The target is a regulatory protein from Hyphomicrobium, possibly just one domain of it. The site is a patch of helices and adjoining loops, approached by a nanobody (VHH) through its binding loops, the CDRs.

Target sequence: MALVLVAFAAVLPAVAGERSTDVELIMVDDPACRFCQKWNEAVGKGYAKSPEGAAAPLKRVPRGAPELQGLAPVIYTPTFIVMDGGGEVGRISGYSGPSYFYSDLRDILARAGHLRGS

Starting nanobody: DVQLQESGGGSVQAGGSLTLSCTASGLIFGIYSMGWYRQAPGKERELIATIDTYGSIWYKDSVQGRFIITRDNTGDNTKSTVTLQMNRLKPEDTAVYYCNTFNHDYNTDTWGQGTRVTVSS

A model of the two together, with the target as the first chain:
Amino acid sequence: MALVLVAFAAVLPAVAGERSTDVELIMVDDPACRFCQKWNEAVGKGYAKSPEGAAAPLKRVPRGAPELQGLAPVIYTPTFIVMDGGGEVGRISGYSGPSYFYSDLRDILARAGHLRGS
Amino acid sequence: DVQLQESGGGSVQAGGSLTLSCTASGLIFGIYSMGWYRQAPGKERELIATIDTYGSIWYKDSVQGRFIITRDNTGDNTKSTVTLQMNRLKPEDTAVYYCNTFNHDYNTDTWGQGTRVTVSS
């Protein structure tokens, strides 16, 4: 009887294929927020064309959104949260310009295995 | 005021290789992303590979491991060349390939004219 083999069949699967479908960047956004507006003007238009944006597509949410349940509190806007498979793997609180934003995001994505450097 | 020149492309048998080249000229200072998009007949244009000023690279899963994007800036800071080495080509790679350059400091992009790649079985 092969009952032991049934338990082994629950070895869920190394994800064979597209892993990037579960990675996203949540931006906790507020229309009246000055630094959210600065991010939109400086980064938002080109984000999807960058390697970071292609790896972690943007999802905008307001404060208190369901996507934030169970995560560390968001104190200020903008706050950027990198989600991988439904779990947070890093965050960027605030916005201090494109260079710091992309540098911090690149580090988070690389540590999570979703972005290769040259 | 960025201008793109694309080259490469053509027809190849499945399993073969092709190299696409894209040279951006003009004001290339600042933070840029340069990438390759492709559009197969009846399909939407899709991003397949991109590289930025910091050297970060992303590949779409369908080309990862087969395509290699590289970037070389010439010494005069007025040109940037991106190369897409396409290996182990499949018939489903048949498309028009477009180079894009996006300047993140000015939020401007420039598109190449498109380069046809045909892969026959």

Residues are numbered sequentially along each chain, not by an antibody scheme. All structures and binding effects here come from computer prediction, not from experiment. Each mutant is compared with the parent sequence, the best design so far, and its edits are dropped unless it becomes the new parent.

## Mutant 1: I57T

In the binder's CDR2, Ile57 forms a backbone-to-backbone hydrogen bond with target Arg116. What happens with a smaller, polar threonine there?

Prediction: The edit is expected to reduce affinity sharply, and no reliable binding pose emerges. Threonine has the same backbone groups, so that bond alone does not explain the loss.

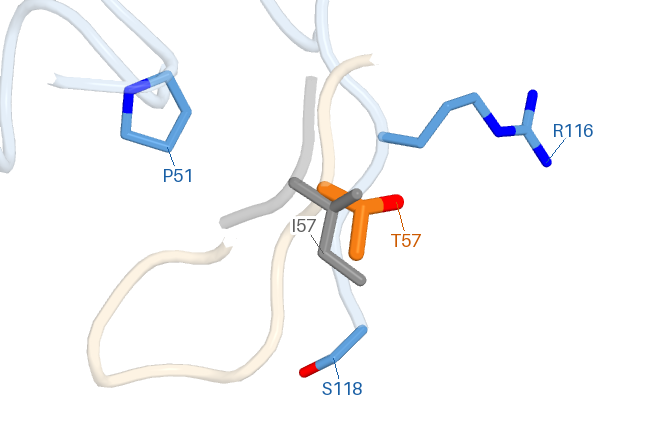
I57T near target Pro51, Arg116 and Ser118, with the old side chain gray, the new one orange and target residues blue. Here and below, any dashes link polar atoms that lie close in one sampled model; a bond that most other predictions lack is treated as absent in the text.

## Mutant 2: W58Y

Trp58 of CDR2 lies against target Pro51, Ala54 and Ala55. How does a different aromatic ring fare?

Prediction: Tyrosine is expected to reduce affinity. It reaches the same three residues, but its smaller ring probably covers this nonpolar patch less fully.

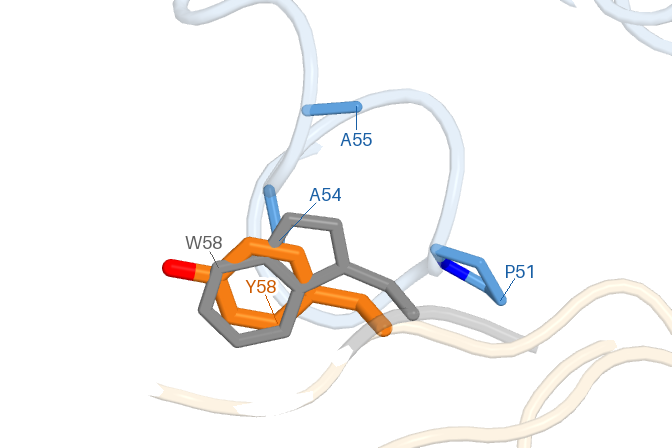
W58Y beside target Pro51, Ala54 and Ala55.

## Mutant 3: D52T

Asp52 of CDR2 rests on target Pro51, close to the like charge of target Glu52. What does neutral threonine do?

Prediction: A large reduction in affinity is expected, with no dependable pose. Aspartate may support the loop's shape in a way that outweighs any repulsion.

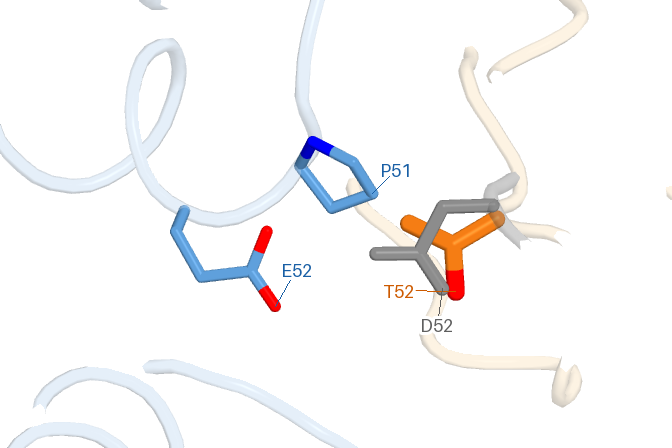
D52T with target Pro51 and Glu52.

## Mutant 4: T50S+G55A+D109S

In CDR2, Thr50 touches target Pro51 and hydrogen-bonds to the backbone of target Lys49, while Gly55 bonds backbone to backbone with target Ser118. Asp109 of CDR3 forms a salt bridge with Lys49. What follows from changing all three?

Prediction: This combination is expected to reduce affinity greatly, and the binder cannot be placed with confidence. Serine cannot keep the salt bridge and alanine restricts the backbone more than glycine, but no edit can be singled out.

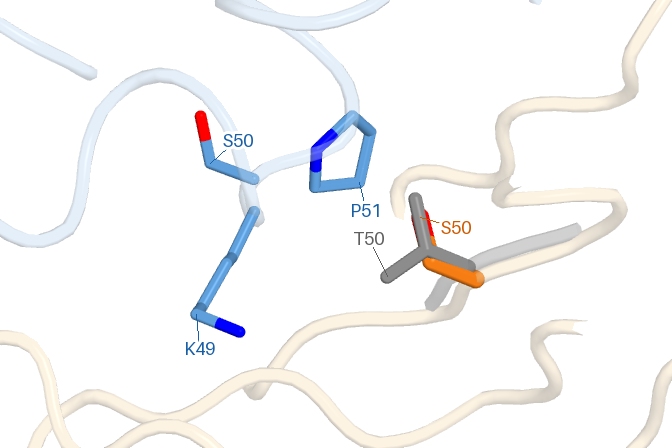
T50S near target Lys49, Ser50 and Pro51.

## Mutant 5: T50A+Y59F+F102Y

Thr50 contacts target Lys49 and Pro51, Tyr59 of CDR2 has no lasting target contact, and Phe102 of CDR3 lies on target Gly46 and Lys49. How do these edits work together?

Prediction: They are expected to enhance affinity, and this mutant becomes the parent sequence. Ala50 keeps Pro51 but loses the hydrogen bond, Phe59 stays out of steady contact, and the binder's Tyr102 retains both partners. These contacts do not explain the gain or show which edit supplies it.

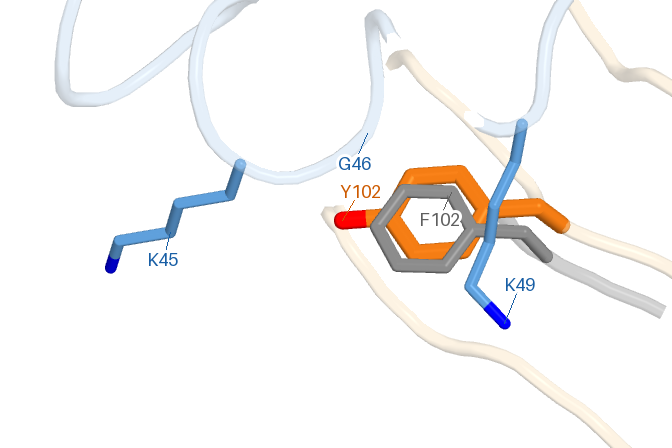
F102Y with target Lys45, Gly46 and Lys49.

## Mutant 6: I51H

Ile51 of CDR2 only grazes target Pro51. What is the effect of histidine here?

Prediction: Affinity is expected to fall. His51 still just brushes the proline, but the binder's Asn107 loses its hydrogen bond to the backbone of target Glu41. Position 51 often faces a nanobody's core, so a polar ring may disturb the loops indirectly.

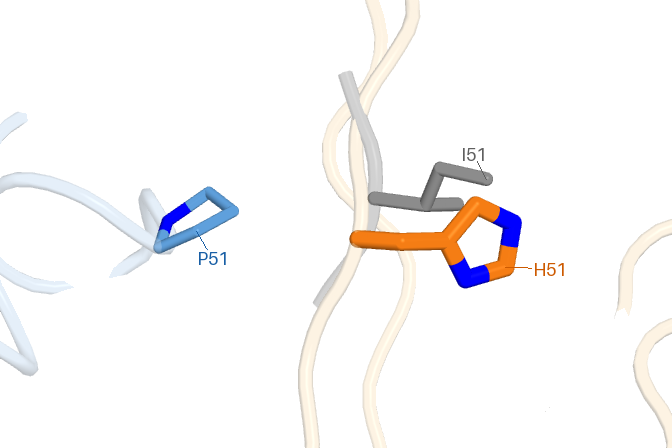
I51H next to target Pro51.

## Mutant 7: A50T+I57A+H104Y

Ala50 sits on target Pro51, Ile57 bonds to the backbone of target Arg116, and His104 of CDR3 now lightly touches target Ala42. What comes of restoring threonine, trimming isoleucine and enlarging histidine?

Prediction: The trio is expected to reduce affinity substantially. Yet Thr50 regains its bond to Lys49, Ala57 keeps the backbone bond, Tyr104 meets target Tyr102, and the binder's Ser56 gains contact with target Arg106. The added contacts leave the loss unexplained.

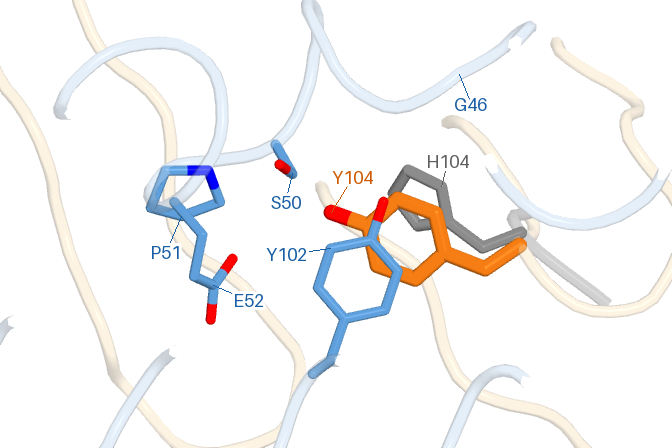
H104Y among target Gly46, Ser50, Pro51, Glu52 and Tyr102.

## Mutant 8: D109R

The binder's Asp109 pairs with target Lys49. What does reversing its charge do?

Prediction: Expected affinity drops steeply, and no convincing pose is found. Arginine puts a positive charge where the lysine had a negative partner, probably turning attraction into repulsion.

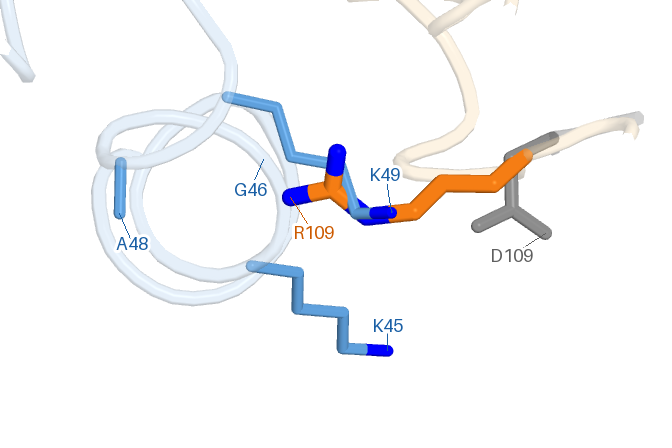
D109R near target Lys45, Gly46, Ala48 and Lys49.

## Mutant 9: A50F+Y54F+I57F

In CDR2, Ala50 touches target Pro51, Tyr54 lies against target Arg106, and Ile57 bonds to target Arg116. How does phenylalanine fare at all three?

Prediction: The edits are expected to reduce affinity severely, leaving the pose uncertain. A ring at position 50 may crowd Pro51, though the other edits could also be responsible.

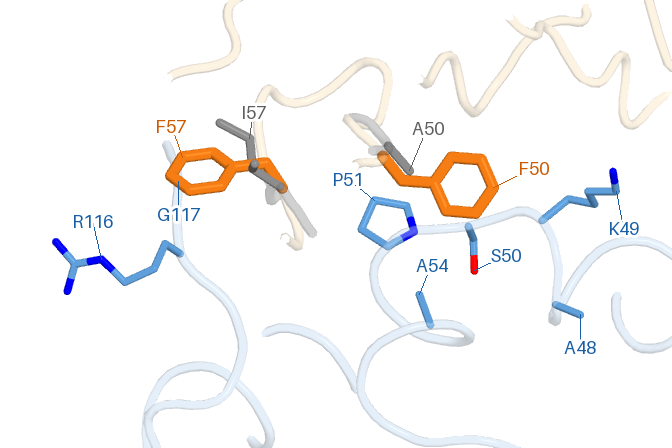
A50F and I57F with target residues including Lys49, Pro51, Arg116 and Gly117.

## Mutant 10: S33L

Ser33 of CDR1 skims target Lys49, Ser50 and Pro51. What happens when it grows to leucine?

Prediction: Much lower affinity is expected, and the complex has no trustworthy pose. The space beside these residues is probably too tight for leucine.

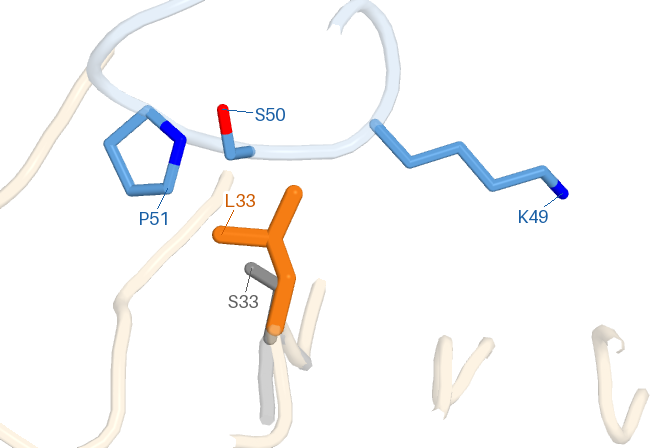
S33L beside target Lys49, Ser50 and Pro51.

## Mutant 11: D52T+I57V+Y102Q

The binder's Asp52 touches target Pro51, Ile57 bonds to target Arg116, and Tyr102 lies on target Gly46 and Lys49. Where do these three edits lead?

Prediction: They are expected to reduce affinity greatly, and the binder adopts a different pose. Thr52 meets target Ile75, which Val57 only brushes, while Gln102 touches target Tyr76 and hydrogen-bonds to the backbone of target Thr77. D52T is already costly alone in an earlier parent, so it may well contribute.

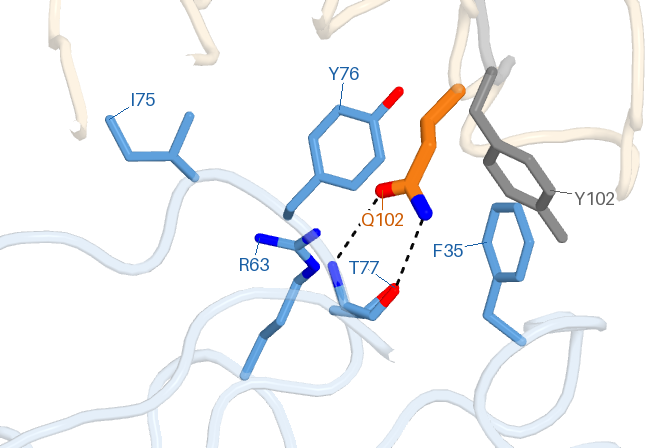
Y102Q with target Phe35, Arg63, Ile75, Tyr76 and Thr77.

## Mutant 12: H104R

The binder's His104 makes only glancing contact with target Ala42. How does a long, positive arginine fare?

Prediction: A steep fall in affinity is expected. The binder shifts to another pose, where Arg104 lies against target Phe35 and Tyr95 and hydrogen-bonds to the latter's backbone. Arginine may fit the original site poorly, perhaps because of its size or the lysines there.

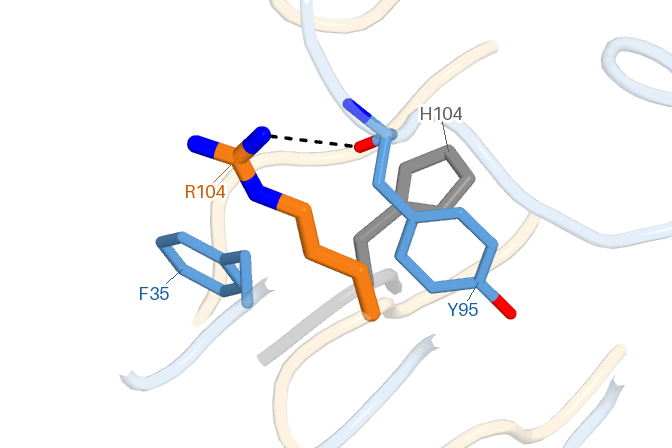
H104R with target Phe35 and Tyr95.

## Mutant 13: I51E

The binder's Ile51 is at the very edge of contact with target Pro51. What does an acidic side chain do here?

Prediction: Glutamate is expected to reduce affinity drastically, with no credible pose. Together with the histidine result, this suggests that CDR2 needs nonpolar support at this position.

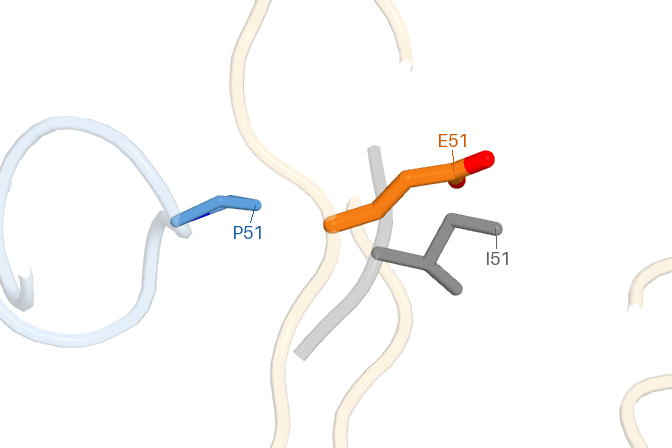
I51E next to target Pro51.

## Mutant 14: I57L

The binder's Ile57 holds target Arg116 through its backbone. What changes with its isomer, leucine?

Prediction: The swap is expected to reduce affinity heavily, and no pose is well supported. Size and polarity hardly change, so side-chain shape may matter, although the contacts do not show how.

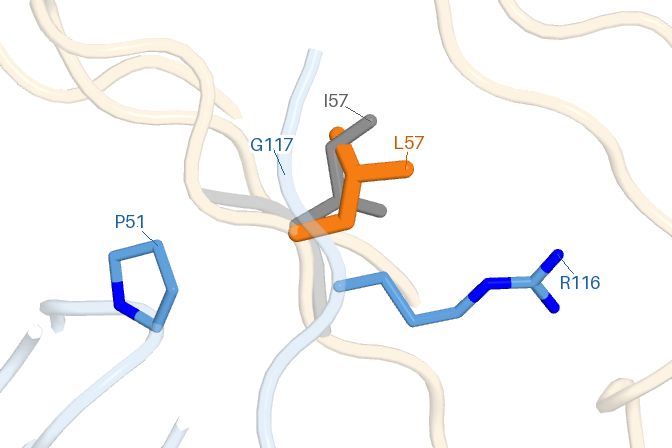
I57L near target Pro51, Arg116 and Gly117.

## Mutant 15: D52N

The binder's Asp52 sits on target Pro51, near target Glu52. What if it loses its charge but keeps its shape?

Prediction: Expected affinity is far lower, and the binder's placement becomes unreliable. With both asparagine and threonine faring poorly, the carboxylate itself seems to matter despite its acidic neighbour.

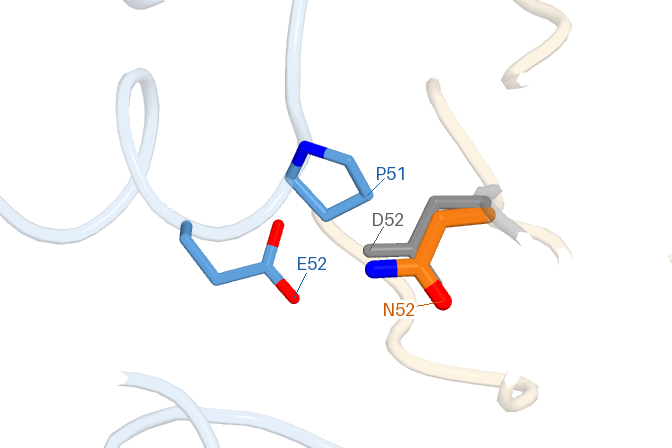
D52N with target Pro51 and Glu52.

## Mutant 16: D52E+Y54S+S56Y

In CDR2, Asp52 touches target Pro51, Tyr54 meets target Arg106, and Ser56 now rests on target Leu115. What results from lengthening the acid, removing one ring and adding another?

Prediction: The set is expected to reduce affinity sharply, without a dependable pose. Glutamate's extra length, lost packing on Arg106 or crowding near Leu115 could each contribute.

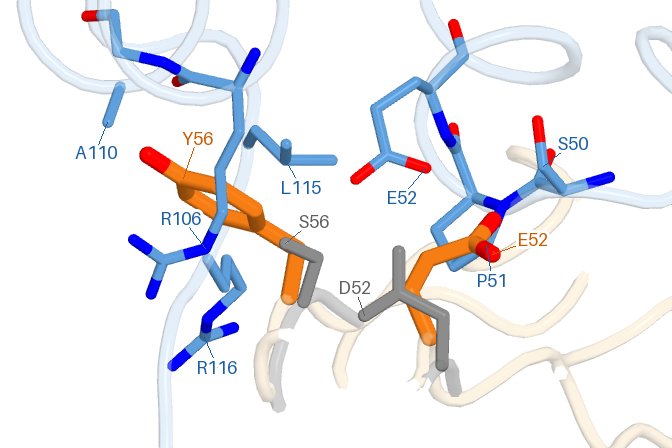
S56Y and D52E with target residues including Pro51, Glu52, Arg106 and Leu115.

## Mutant 17: I57Y

The binder's Ile57 contributes its backbone bond to target Arg116. What does tyrosine do in its place?

Prediction: This edit is expected to enhance affinity, and the mutant becomes the parent sequence. Tyr57 keeps the bond and also lies against target Arg116 and Gly117. Its flat ring probably covers this loop in a way that isoleucine, leucine and threonine cannot.

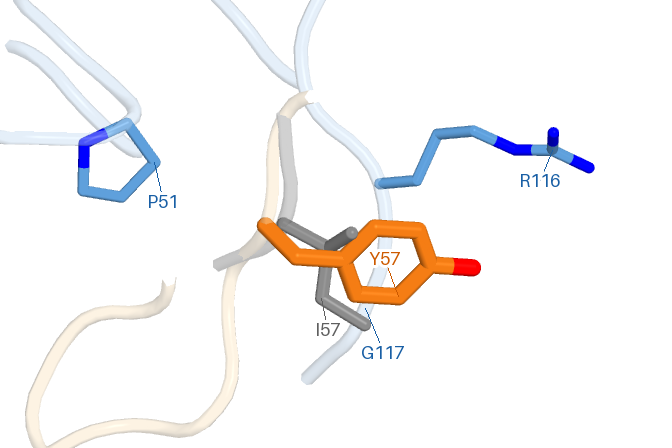
I57Y near target Pro51, Arg116 and Gly117.

## Mutant 18: Y32L

Tyr32 of CDR1 touches target Ser50, Glu52 and Tyr102, and hydrogen-bonds to target Glu52 and Arg106. How does leucine compare?

Prediction: Leucine is expected to reduce affinity. Leu32 makes no lasting target contact, and the binder's Tyr102 loses its contact with target Lys45. A new salt bridge between the binder's Asp52 and target Arg106 apparently cannot make up for the missing ring and hydroxyl.

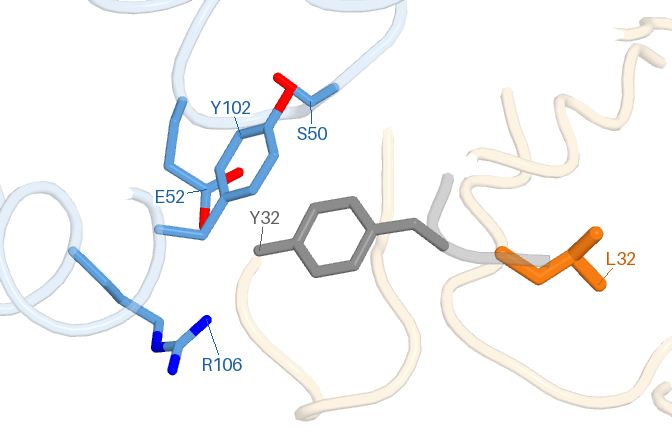
Y32L with target Ser50, Glu52, Tyr102 and Arg106.

## What this target wants

The best design is mutant 17, carrying T50A+I57Y+Y59F+F102Y. Its interface is modelled with confidence, and it is expected to enhance affinity greatly over the starting nanobody.

Final nanobody: DVQLQESGGGSVQAGGSLTLSCTASGLIFGIYSMGWYRQAPGKERELIAAIDTYGSYWFKDSVQGRFIITRDNTGDNTKSTVTLQMNRLKPEDTAVYYCNTYNHDYNTDTWGQGTRVTVSS

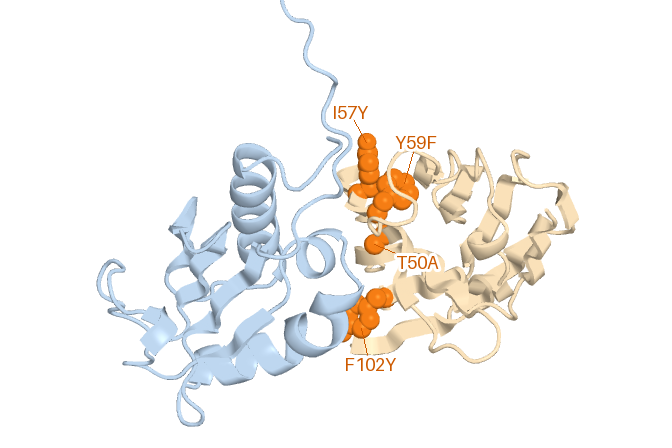
The final complex, with the target pale blue, the binder pale orange and side chains that differ from the start as orange spheres.

The predictions favor aromatic side chains at the main contacts: Trp58 over target Pro51, Ala54 and Ala55, Tyr57 along target Arg116 and Gly117, and Tyr32 bonding to target Glu52 and Arg106. The binder's Tyr54 also meets Arg106, and its Tyr102 covers target Lys45, Gly46 and Lys49, though neither position is tested alone.

Near target Pro51, they favor a small Ser33, a nonpolar Ile51 and an acidic Asp52, with Ala50 supported only as part of a combination. In CDR3, they favor Asp109 opposite target Lys49, while Asn107 bonds to the backbone of target Glu41.

The edits to avoid, according to the predictions, are added bulk at binder position 33, polar residues at 51, neutral replacements at 52, threonine or leucine at 57, and arginine at 104 or 109.